Lessons from a nanobody modelled against a PqqD family chaperone

The target is a PqqD family peptide modification chaperone from Pontixanthobacter, possibly one domain of it: MSAIRKASGEFIETDVDDETIIVSLASGELFSVKETGLAIWKLIDGSRDRGQLITALSAAYSVDETEIAYDIDAFLTDAARAGLLA

The starting binder is this nanobody, numbered sequentially along its chain: QVQLVETGGGLVQAGGSLRLSCVASGGDFEILRMGWFRQAPGKERDFVAGIIWSDGRTYYQDSVKGRFTISRDNAKNTVYLQMNSLKPEDTAVYYCKAKVRLLDNPGSLADVWGRGTLVTVSS

This is the structural model for those sequences.
């Protein structure tokens, strides 16, 4: 399975307090990521596929793996639609 | 402003069935995902089931697999939870949750919670 990658050059991001604001250069859409969404975003560095993201977050949080998978799949679906993933 | 309204809660004997409904309405929005959470007395709110709106993928906590079924009606902005073979440990307030994109401000995503509906399963 292929590692998940950010579409470098297709967005800008800025850290503000405990969140990251991502702006798509193609659409101008703003995404505010914090808490679990920010953790997912930070783990997308080209080294992890979907299963490895689930494992990493399950180890970091005391949350059911099925809920983690739901959150990750929803995040990846949103990020892909916004053009943030390669 | 987007609102979620749950219906279908009530009192049922163990082994019985209930069907919960949750309708999203108010304003211009696009649903990204909807799901059900529950909170039993003295416990934290727990994930029950979720559905990703674009492709219909479903997710279930292990304790409800095979007994509960989440489904949707895209045209009605409605998510359902069919609960079969109910057990006393399923007693909880059931909350609908949605993540939506607000079409008035396309960069805005919102998490919306319903007010909850009580399900009581007696032995």
């Amino acid at each position: 399975m292929s590692a998940i990658r950010k579409a470098s050059g297709e967005f800008i991001e800025t850290d503000v307090d405990d969140e990251t604001i991502i702006v798509s250069l193609a659409s101008g859409e703003l995404f505010s990521v914090k808490e679990t969404g920010l953790a997912i975003w930070k783990l997308i560095d080209g080294s992890r596929d979907r299963g490895q993201l689930i494992t990493a977050l399950s180890a970091a949080y005391s949350v059911d793996e099925t809920e983690i998978a739901y959150d990750i799949d929803a995040f990846l679906t949103d990020a892909a639609r916004a053009g943030l993933l390669a | 402003q987007v609102q979620l309204v749950e219906t279908g809660g009530g009192l049922v004997q163990a082994g019985g069935s209930l069907r919960l409904s949750c309708v999203a309405s108010g304003g211009d929005f696009e649903i990204l995902r909807m799901g059900w959470f529950r909170q039993a007395p003295g416990k934290e709110r727990d994930f029950v089931a979720g559905i990703i709106w674009s492709d219909g993928r479903t997710y279930y906590q292990d304790s409800v697999k095979g007994r509960f079924t989440i489904s949707r009606d895209n045209a009605k902005n409605t998510v359902y939870l069919q609960m079969n073979s109910l057990k006393p440990e399923d007693t909880a307030v059931y909350y609908c949750k949605a993540k939506v994109r607000l079409l008035d401000n396309p960069g805005s995503l919102a998490d919306v919670w319903g007010r909850g509906t009580l399900v009581t399963v007696s032995s």

Every structure and binding outcome here is a computed prediction, and none has been measured.

Problem. Binder Tyr59, in CDR2, lies against target Ala69, Tyr70 and Asp73 and hydrogen bonds to Asp73. Leu109, in CDR3, has no consistent contact. What do Tyr59Phe and Leu109Ile do together?

Solution. The modelled interface deteriorates, and the variant cannot be placed reliably. Phenylalanine keeps the ring but lacks the hydroxyl that can bond to Asp73, a plausible cause, though Leu109Ile may contribute.

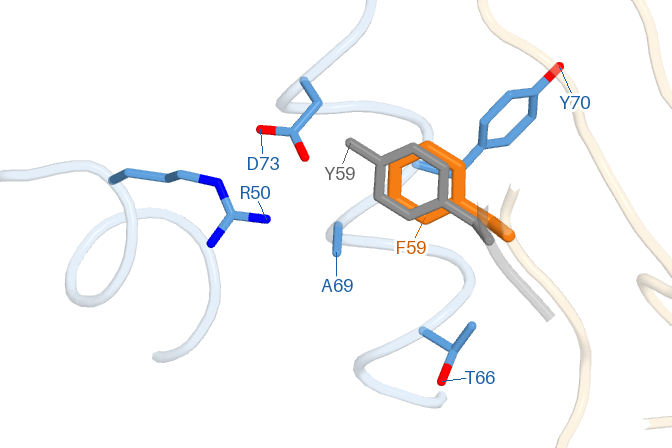
Tyr59Phe near target Ala69, Tyr70 and Asp73, with the old side chain gray, the new one orange and target residues blue. Throughout, dashed lines are the polar contacts of just the one model drawn; the text counts only contacts that most of the models share.

Problem. Binder Arg101, in CDR3, sits near the like charge of target Arg81. What if Arg101Tyr is paired with Tyr59Leu, at the contact with target Ala69, Tyr70 and Asp73?

Solution. This variant ranks far worse and has no dependable pose. Any relief of repulsion at 101 may be outweighed by losing both ring and hydroxyl at 59.

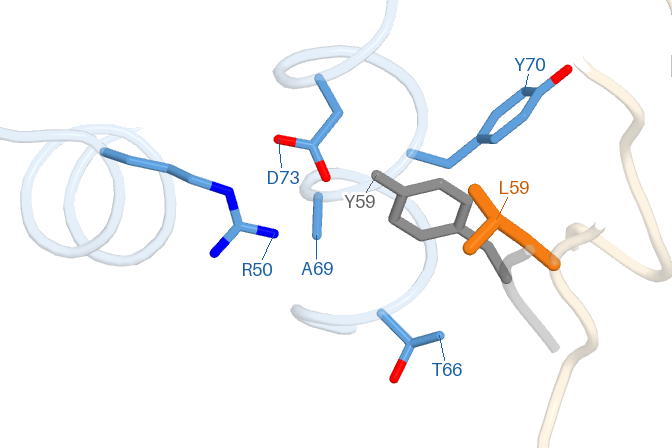
Tyr59Leu beside target Ala69, Tyr70 and Asp73.

Problem. Binder Arg57, in CDR2, forms a salt bridge with target Asp73 and a hydrogen bond to Thr77. How does Arg57Tyr fare with Tyr59Leu, which replaces another partner of Asp73?

Solution. The modelled interface deteriorates sharply, leaving the placement uncertain. A carboxylate at an interface generally needs a countercharge or hydrogen bond donors, and Asp73 probably suffers from losing two partners at once.

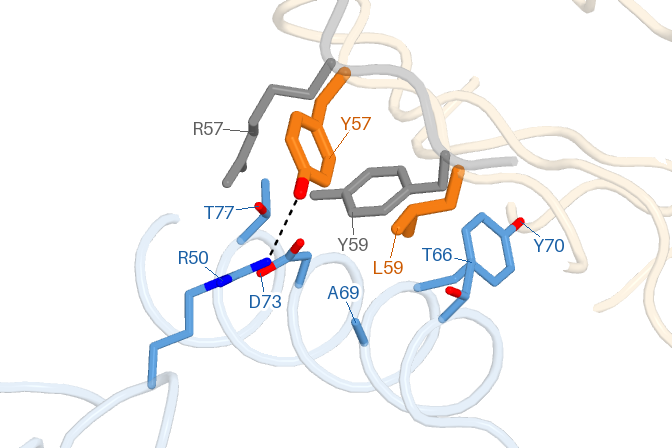
Arg57Tyr and Tyr59Leu with target Tyr70, Asp73 and Thr77.

Problem. Binder Gly35, in CDR1, just grazes target Tyr70. What comes of Gly35Asn with Arg101Tyr, next to target Arg81?

Solution. The pair ranks much worse, with no convincing pose. Asparagine may crowd Tyr70, but Arg101Tyr has now appeared in two poor variants and could also be responsible.

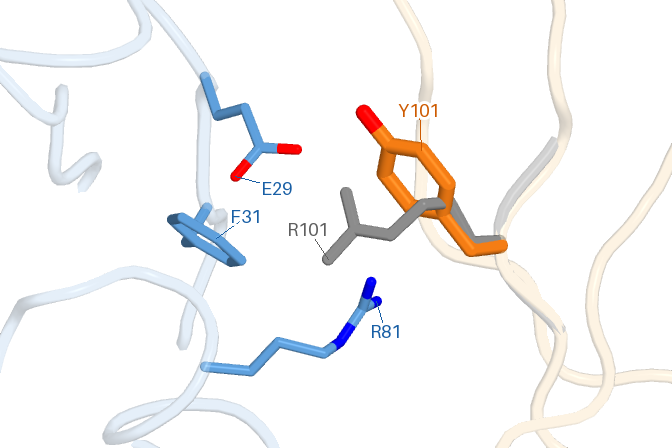
Arg101Tyr overlaid on the earlier pose, near target Glu29, Phe31 and Arg81.

Problem. In CDR1, binder Leu32 rests on target Asp78, while Arg33 lies against Tyr70 and Ala74 and forms a salt bridge with Asp78. What happens with Leu32Trp and Arg33Trp?

Solution. A large deterioration follows, and the model settles on no clear arrangement. Two adjacent indoles may be too bulky for this helix face, and neither can balance the charge of Asp78.

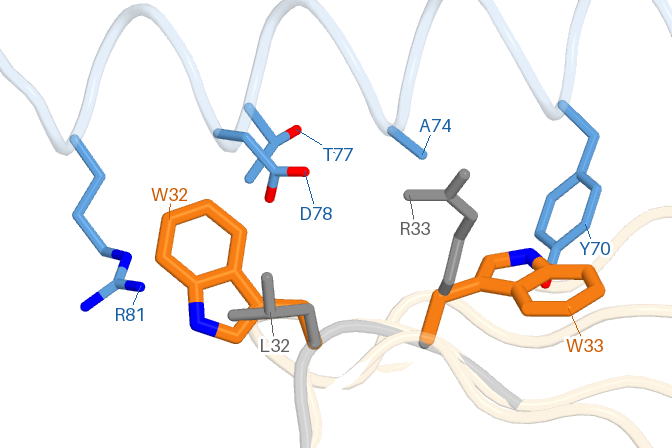
Leu32Trp and Arg33Trp overlaid on the earlier pose, by target Tyr70, Ala74 and Asp78.

Problem. Target Arg81 has two charged binder neighbors, its salt bridge partner Glu30 in CDR1 and the like-charged Arg101. What is the effect of Glu30Asp with Arg101Ala?

Solution. The variant ranks worse. Neither new residue holds a lasting contact. Aspartate is one carbon shorter than glutamate and apparently cannot reach Arg81, so an attraction disappears along with the repulsion.

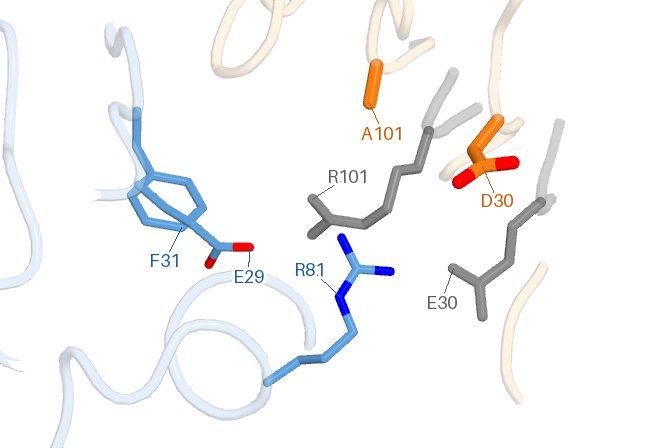
Glu30Asp and Arg101Ala near target Glu29, Phe31 and Arg81.

Problem. What about Arg101Lys alone, which keeps a positive charge at the binder position near target Arg81?

Solution. The ranking is essentially unchanged, so the starting design remains the current lead. Lys101 forms a salt bridge with target Glu29, but an exposed ion pair may gain little over the same charges surrounded by water.

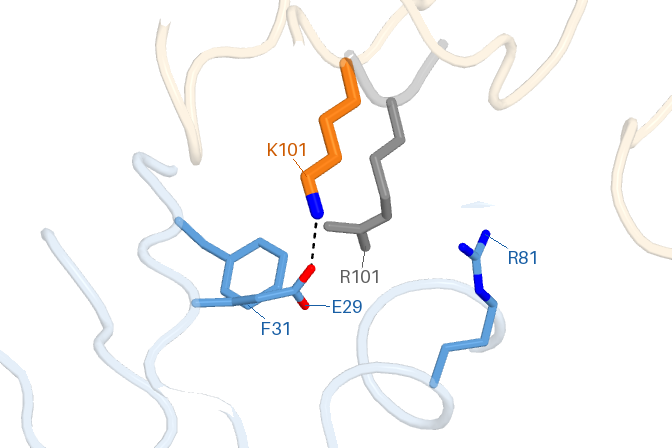
Arg101Lys with target Glu29, Phe31 and Arg81.

Problem. Binder Gly50 and Ile51, in CDR2, each brush target Tyr70. How does the interface respond to Gly50Tyr and Ile51Phe?

Solution. It deteriorates greatly in the model, and no trustworthy pose emerges. A light contact need not mean spare room: the rings may obstruct Tyr70 or disturb the nanobody's own packing.

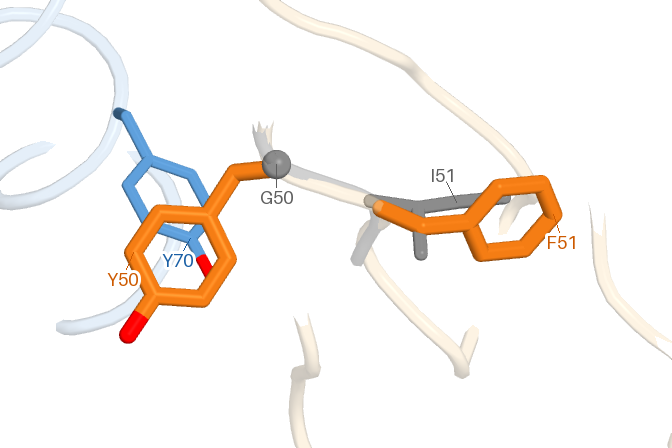
Gly50Tyr and Ile51Phe overlaid on the earlier pose, beside target Tyr70.

Problem. Binder Ile52, in CDR2, nestles against target Tyr70 and Asp73. What does Ile52Gly do?

Solution. This single substitution ranks far worse, and the binder's position becomes uncertain. Glycine removes the nonpolar surface that meets Tyr70 and may also loosen the loop.

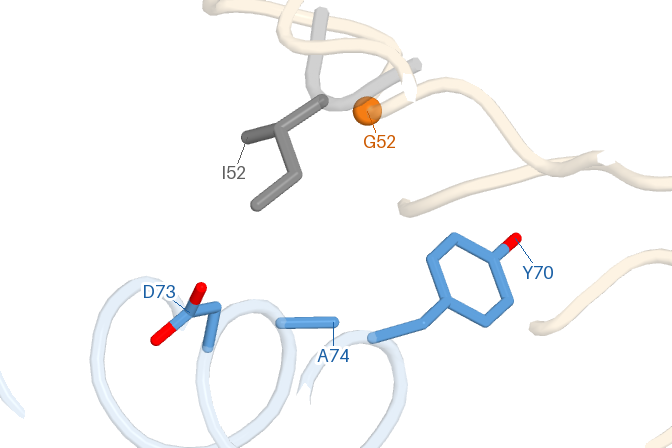
Ile52Gly by target Tyr70, Asp73 and Ala74.

Problem. Binder Ile52 and Arg33 both touch target Tyr70, and Arg33 also pairs with Asp78. What results from Arg33Leu and Ile52Phe?

Solution. The modelled interface deteriorates severely, without a reliable pose. Leucine cannot form the salt bridge, and phenylalanine may fit poorly where a compact, branched chain sat. Either could account for the result.

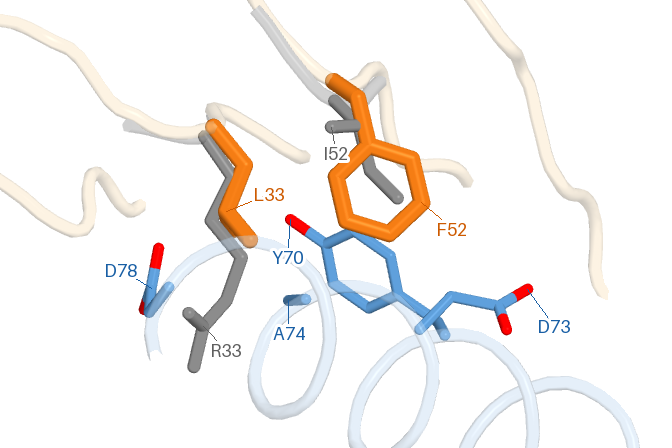
Arg33Leu and Ile52Phe overlaid on the earlier pose, with target Tyr70, Asp73 and Asp78.

Problem. Binder Leu103 and Leu109, in CDR3, make no consistent contact with the target. What follows from Leu103Phe and Leu109Pro?

Solution. The variant ranks better and becomes the current lead, carrying both substitutions forward. Neither new residue touches the target steadily, so contacts do not explain the gain. Proline may restrict the loop's shape, but that is conjecture.

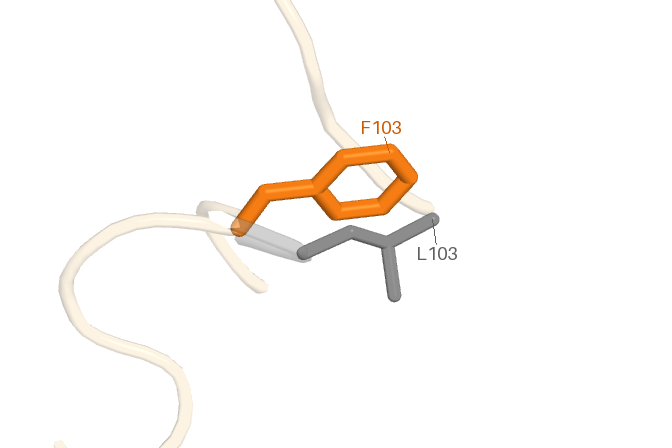
Leu103Phe, with no target residue close enough to be drawn.

Problem. Binder Tyr59 contacts target Ala69, Tyr70 and Asp73 in the starting pose. How does Tyr59Asp alone compare with the current lead?

Solution. It ranks far worse and cannot be placed with confidence. Aspartate removes the ring and would bring a negative charge toward Asp73. All three replacements tried here lack the phenolic hydroxyl, which suggests that tyrosine's combination of packing and hydrogen bonding matters.

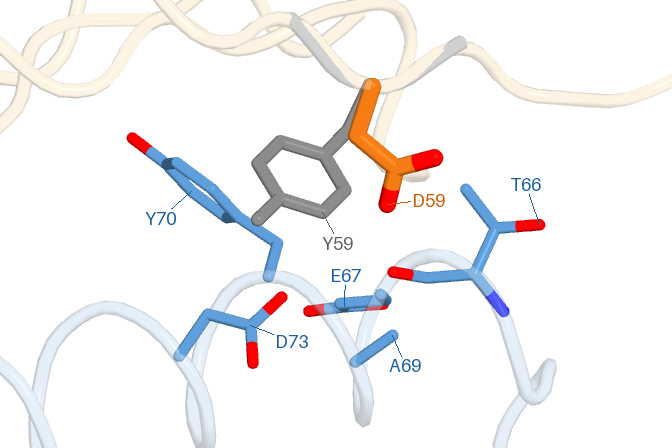
Tyr59Asp overlaid on the earlier pose, near target Ala69, Tyr70 and Asp73.

Problem. Binder Glu30 pairs with target Arg81, while Gly107, in CDR3, has no regular partner. What do Glu30Ala and Gly107Tyr bring?

Solution. The modelled interface deteriorates markedly. Tyr107 lies against target Glu29 and Leu30, but Ala30 holds no contact. The lost salt bridge may be the cost, or the tyrosine may draw CDR3 into a less useful position.

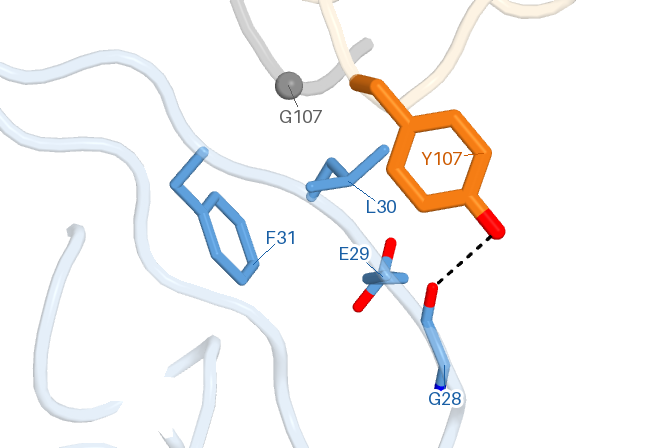
Gly107Tyr beside target Gly28, Glu29, Leu30 and Phe31.

Problem. Binder Leu102, in CDR3, has no steady hold on the target. What does Leu102Phe change?

Solution. The modelled interface improves, and this variant becomes the current lead. The pose shifts, with Phe102 settling against target Gly37, Ala74, Phe75 and Asp78 and making a backbone hydrogen bond to Asp78. Small glycine and alanine residues plausibly leave room for a flat ring next to Phe75.

Binder Leu32 now packs along target Ala74, Thr77 and Asp78. These gains appear to outweigh three lost binder contacts: Glu30 with target Arg81, Ile52 with Tyr70, and Arg57 with Thr77.

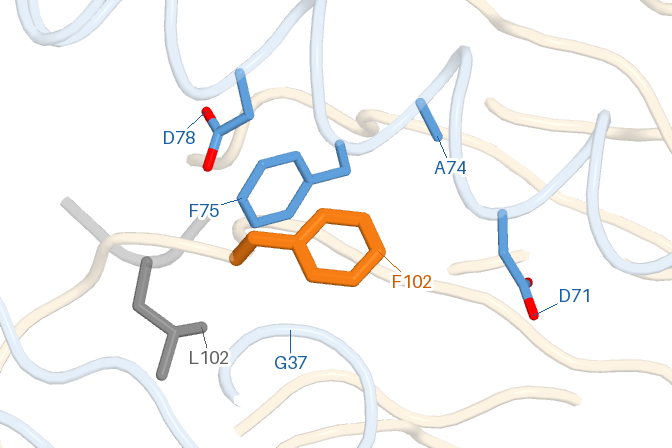
Leu102Phe with target Gly37, Ala74, Phe75 and Asp78, the old binder overlaid on the new pose.

Problem. Binder Gly35 only skims target Tyr70, and Ile52 now rests on Asp73 and Ala74. What is the result of Gly35Phe with Ile52His?

Solution. The ranking falls far below the current lead, and the pose is unresolved. Phenylalanine may crowd Tyr70, while histidine is a more polar and differently shaped substitute for isoleucine. Their effects cannot be separated.

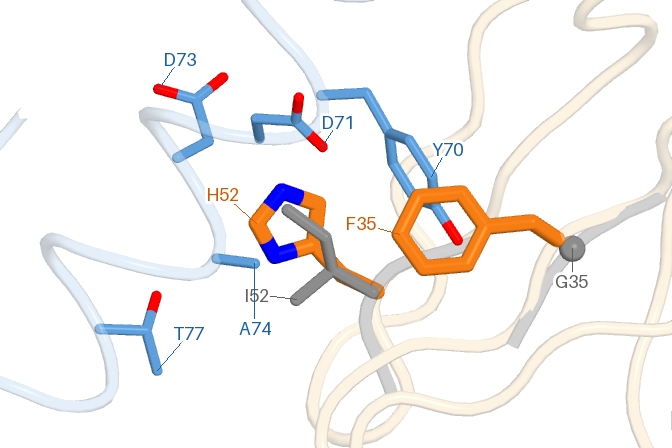
Gly35Phe and Ile52His overlaid on the earlier pose, near target Tyr70, Asp73 and Ala74.

Problem. In the current lead, binder Arg101 forms a salt bridge with target Asp78 and presses against the like-charged Arg81. Binder Asp104, also in CDR3, shares a backbone hydrogen bond with target Ser32. What happens with Arg101Ser and Asp104Thr?

Solution. This variant ranks better, and both substitutions enter the current lead. Ser101 hydrogen bonds to Asp78, and Thr104 keeps the backbone link to Ser32. Serine may help by serving Asp78 without repelling Arg81, although threonine could share the credit.

Binder Ile52 regains target Tyr70, Arg57 regains Thr77, and Val100 adds a backbone hydrogen bond to Arg81. Binder Phe103 gives up backbone hydrogen bonds to Asp78 and Arg81.

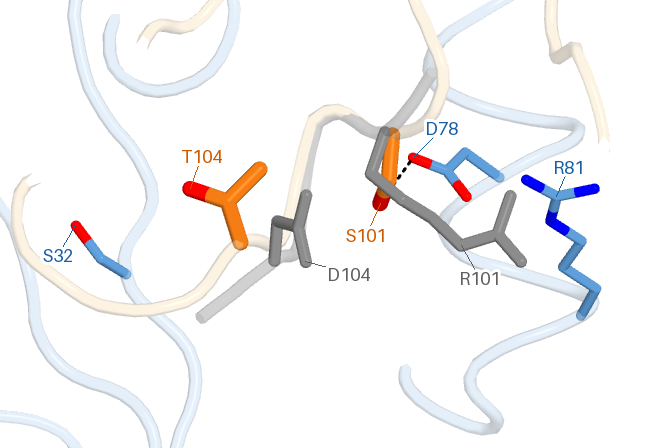
Arg101Ser and Asp104Thr with target Ser32, Asp78 and Arg81.

Problem. Binder Ser54, in CDR2, is at the edge of contact with target Thr77, and Gly107 grazes target Glu19 and Lys34. How do Ser54Lys and Gly107Asn fare?

Solution. The modelled interface improves, making this the current lead. Lys54 lies against Thr77, probably helped by its longer chain, while Asn107 has no stable contact. Binder Arg33 and Thr104 gain hydrogen bonds to the backbones of target Tyr70 and Ser32, respectively.

Binder Pro106 leaves target Leu30 and Ser32, and binder Asp111 is no longer near the like charge of target Glu35. With changes so widespread, neither substitution can claim the gain alone.

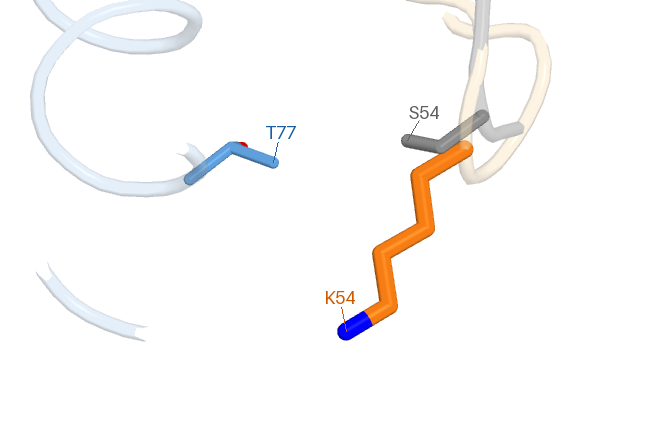
Ser54Lys beside target Thr77.

Problem. Binder Leu32 lies along target Ala74, Thr77, Asp78 and Arg81, and Phe102 sits against Gly37, Ala74, Phe75 and Asp78. What do Leu32Lys and Phe102Val do?

Solution. The variant ranks far worse and finds no secure pose. Valine is probably too short to fill the ring's place, and lysine would put a charge on a packed surface near Arg81.

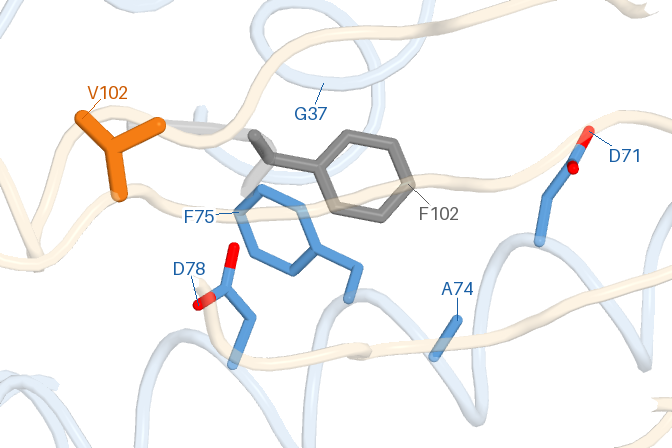
Phe102Val overlaid on the earlier pose, by target Gly37, Ala74, Phe75 and Asp78.

The best design overall carries Ser54Lys, Arg101Ser, Leu102Phe, Leu103Phe, Asp104Thr, Gly107Asn and Leu109Pro. It ranks far better than the start and has a confidently predicted interface: QVQLVETGGGLVQAGGSLRLSCVASGGDFEILRMGWFRQAPGKERDFVAGIIWKDGRTYYQDSVKGRFTISRDNAKNTVYLQMNSLKPEDTAVYYCKAKVSFFTNPNSPADVWGRGTLVTVSS

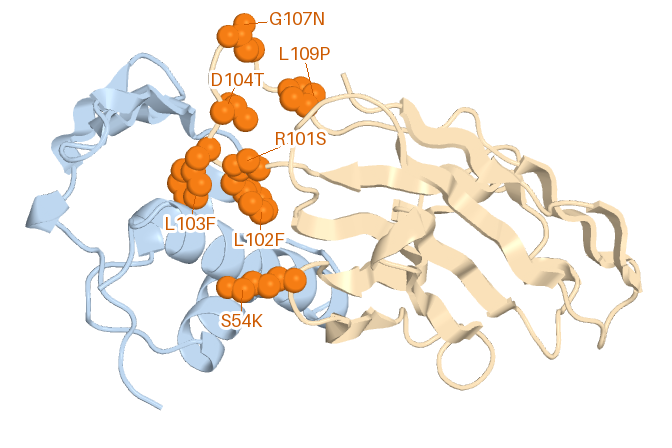
The whole final complex, with the target pale blue, the binder pale orange and side chains that differ from the start as orange spheres.

The predictions favor a binder that covers the target helix around Tyr70, Asp73 and Asp78. On the binder, that means Tyr59 and Arg57 as polar partners for target Asp73, Ile52 against Tyr70, and Leu32 along Ala74 to Arg81. In the final model, binder Glu30 again pairs with target Arg81, and binder Arg33 pairs with Asp71.

In CDR3 they favor aromatic rings at 102 and 103. Binder Phe102 sits by target Gly37, Ala74 and Phe75, while Phe103, at first without contacts, ends up among target Ile22, Phe31, Val33, Trp41, Phe75, Ala79 and Leu84. A small neutral hydrogen bond donor at binder 101 appears to suit target Asp78, and the backbone at 104 bonds to target Ser32.

The predictions argue against deleting the side chain at binder 52 or placing an acid at 59. More tentatively, since these changes came in pairs, they discourage enlarging binder Gly35 or Gly50, putting tryptophans at 32 and 33, shrinking Phe102, and removing the charges of Glu30, Arg33 or Arg57.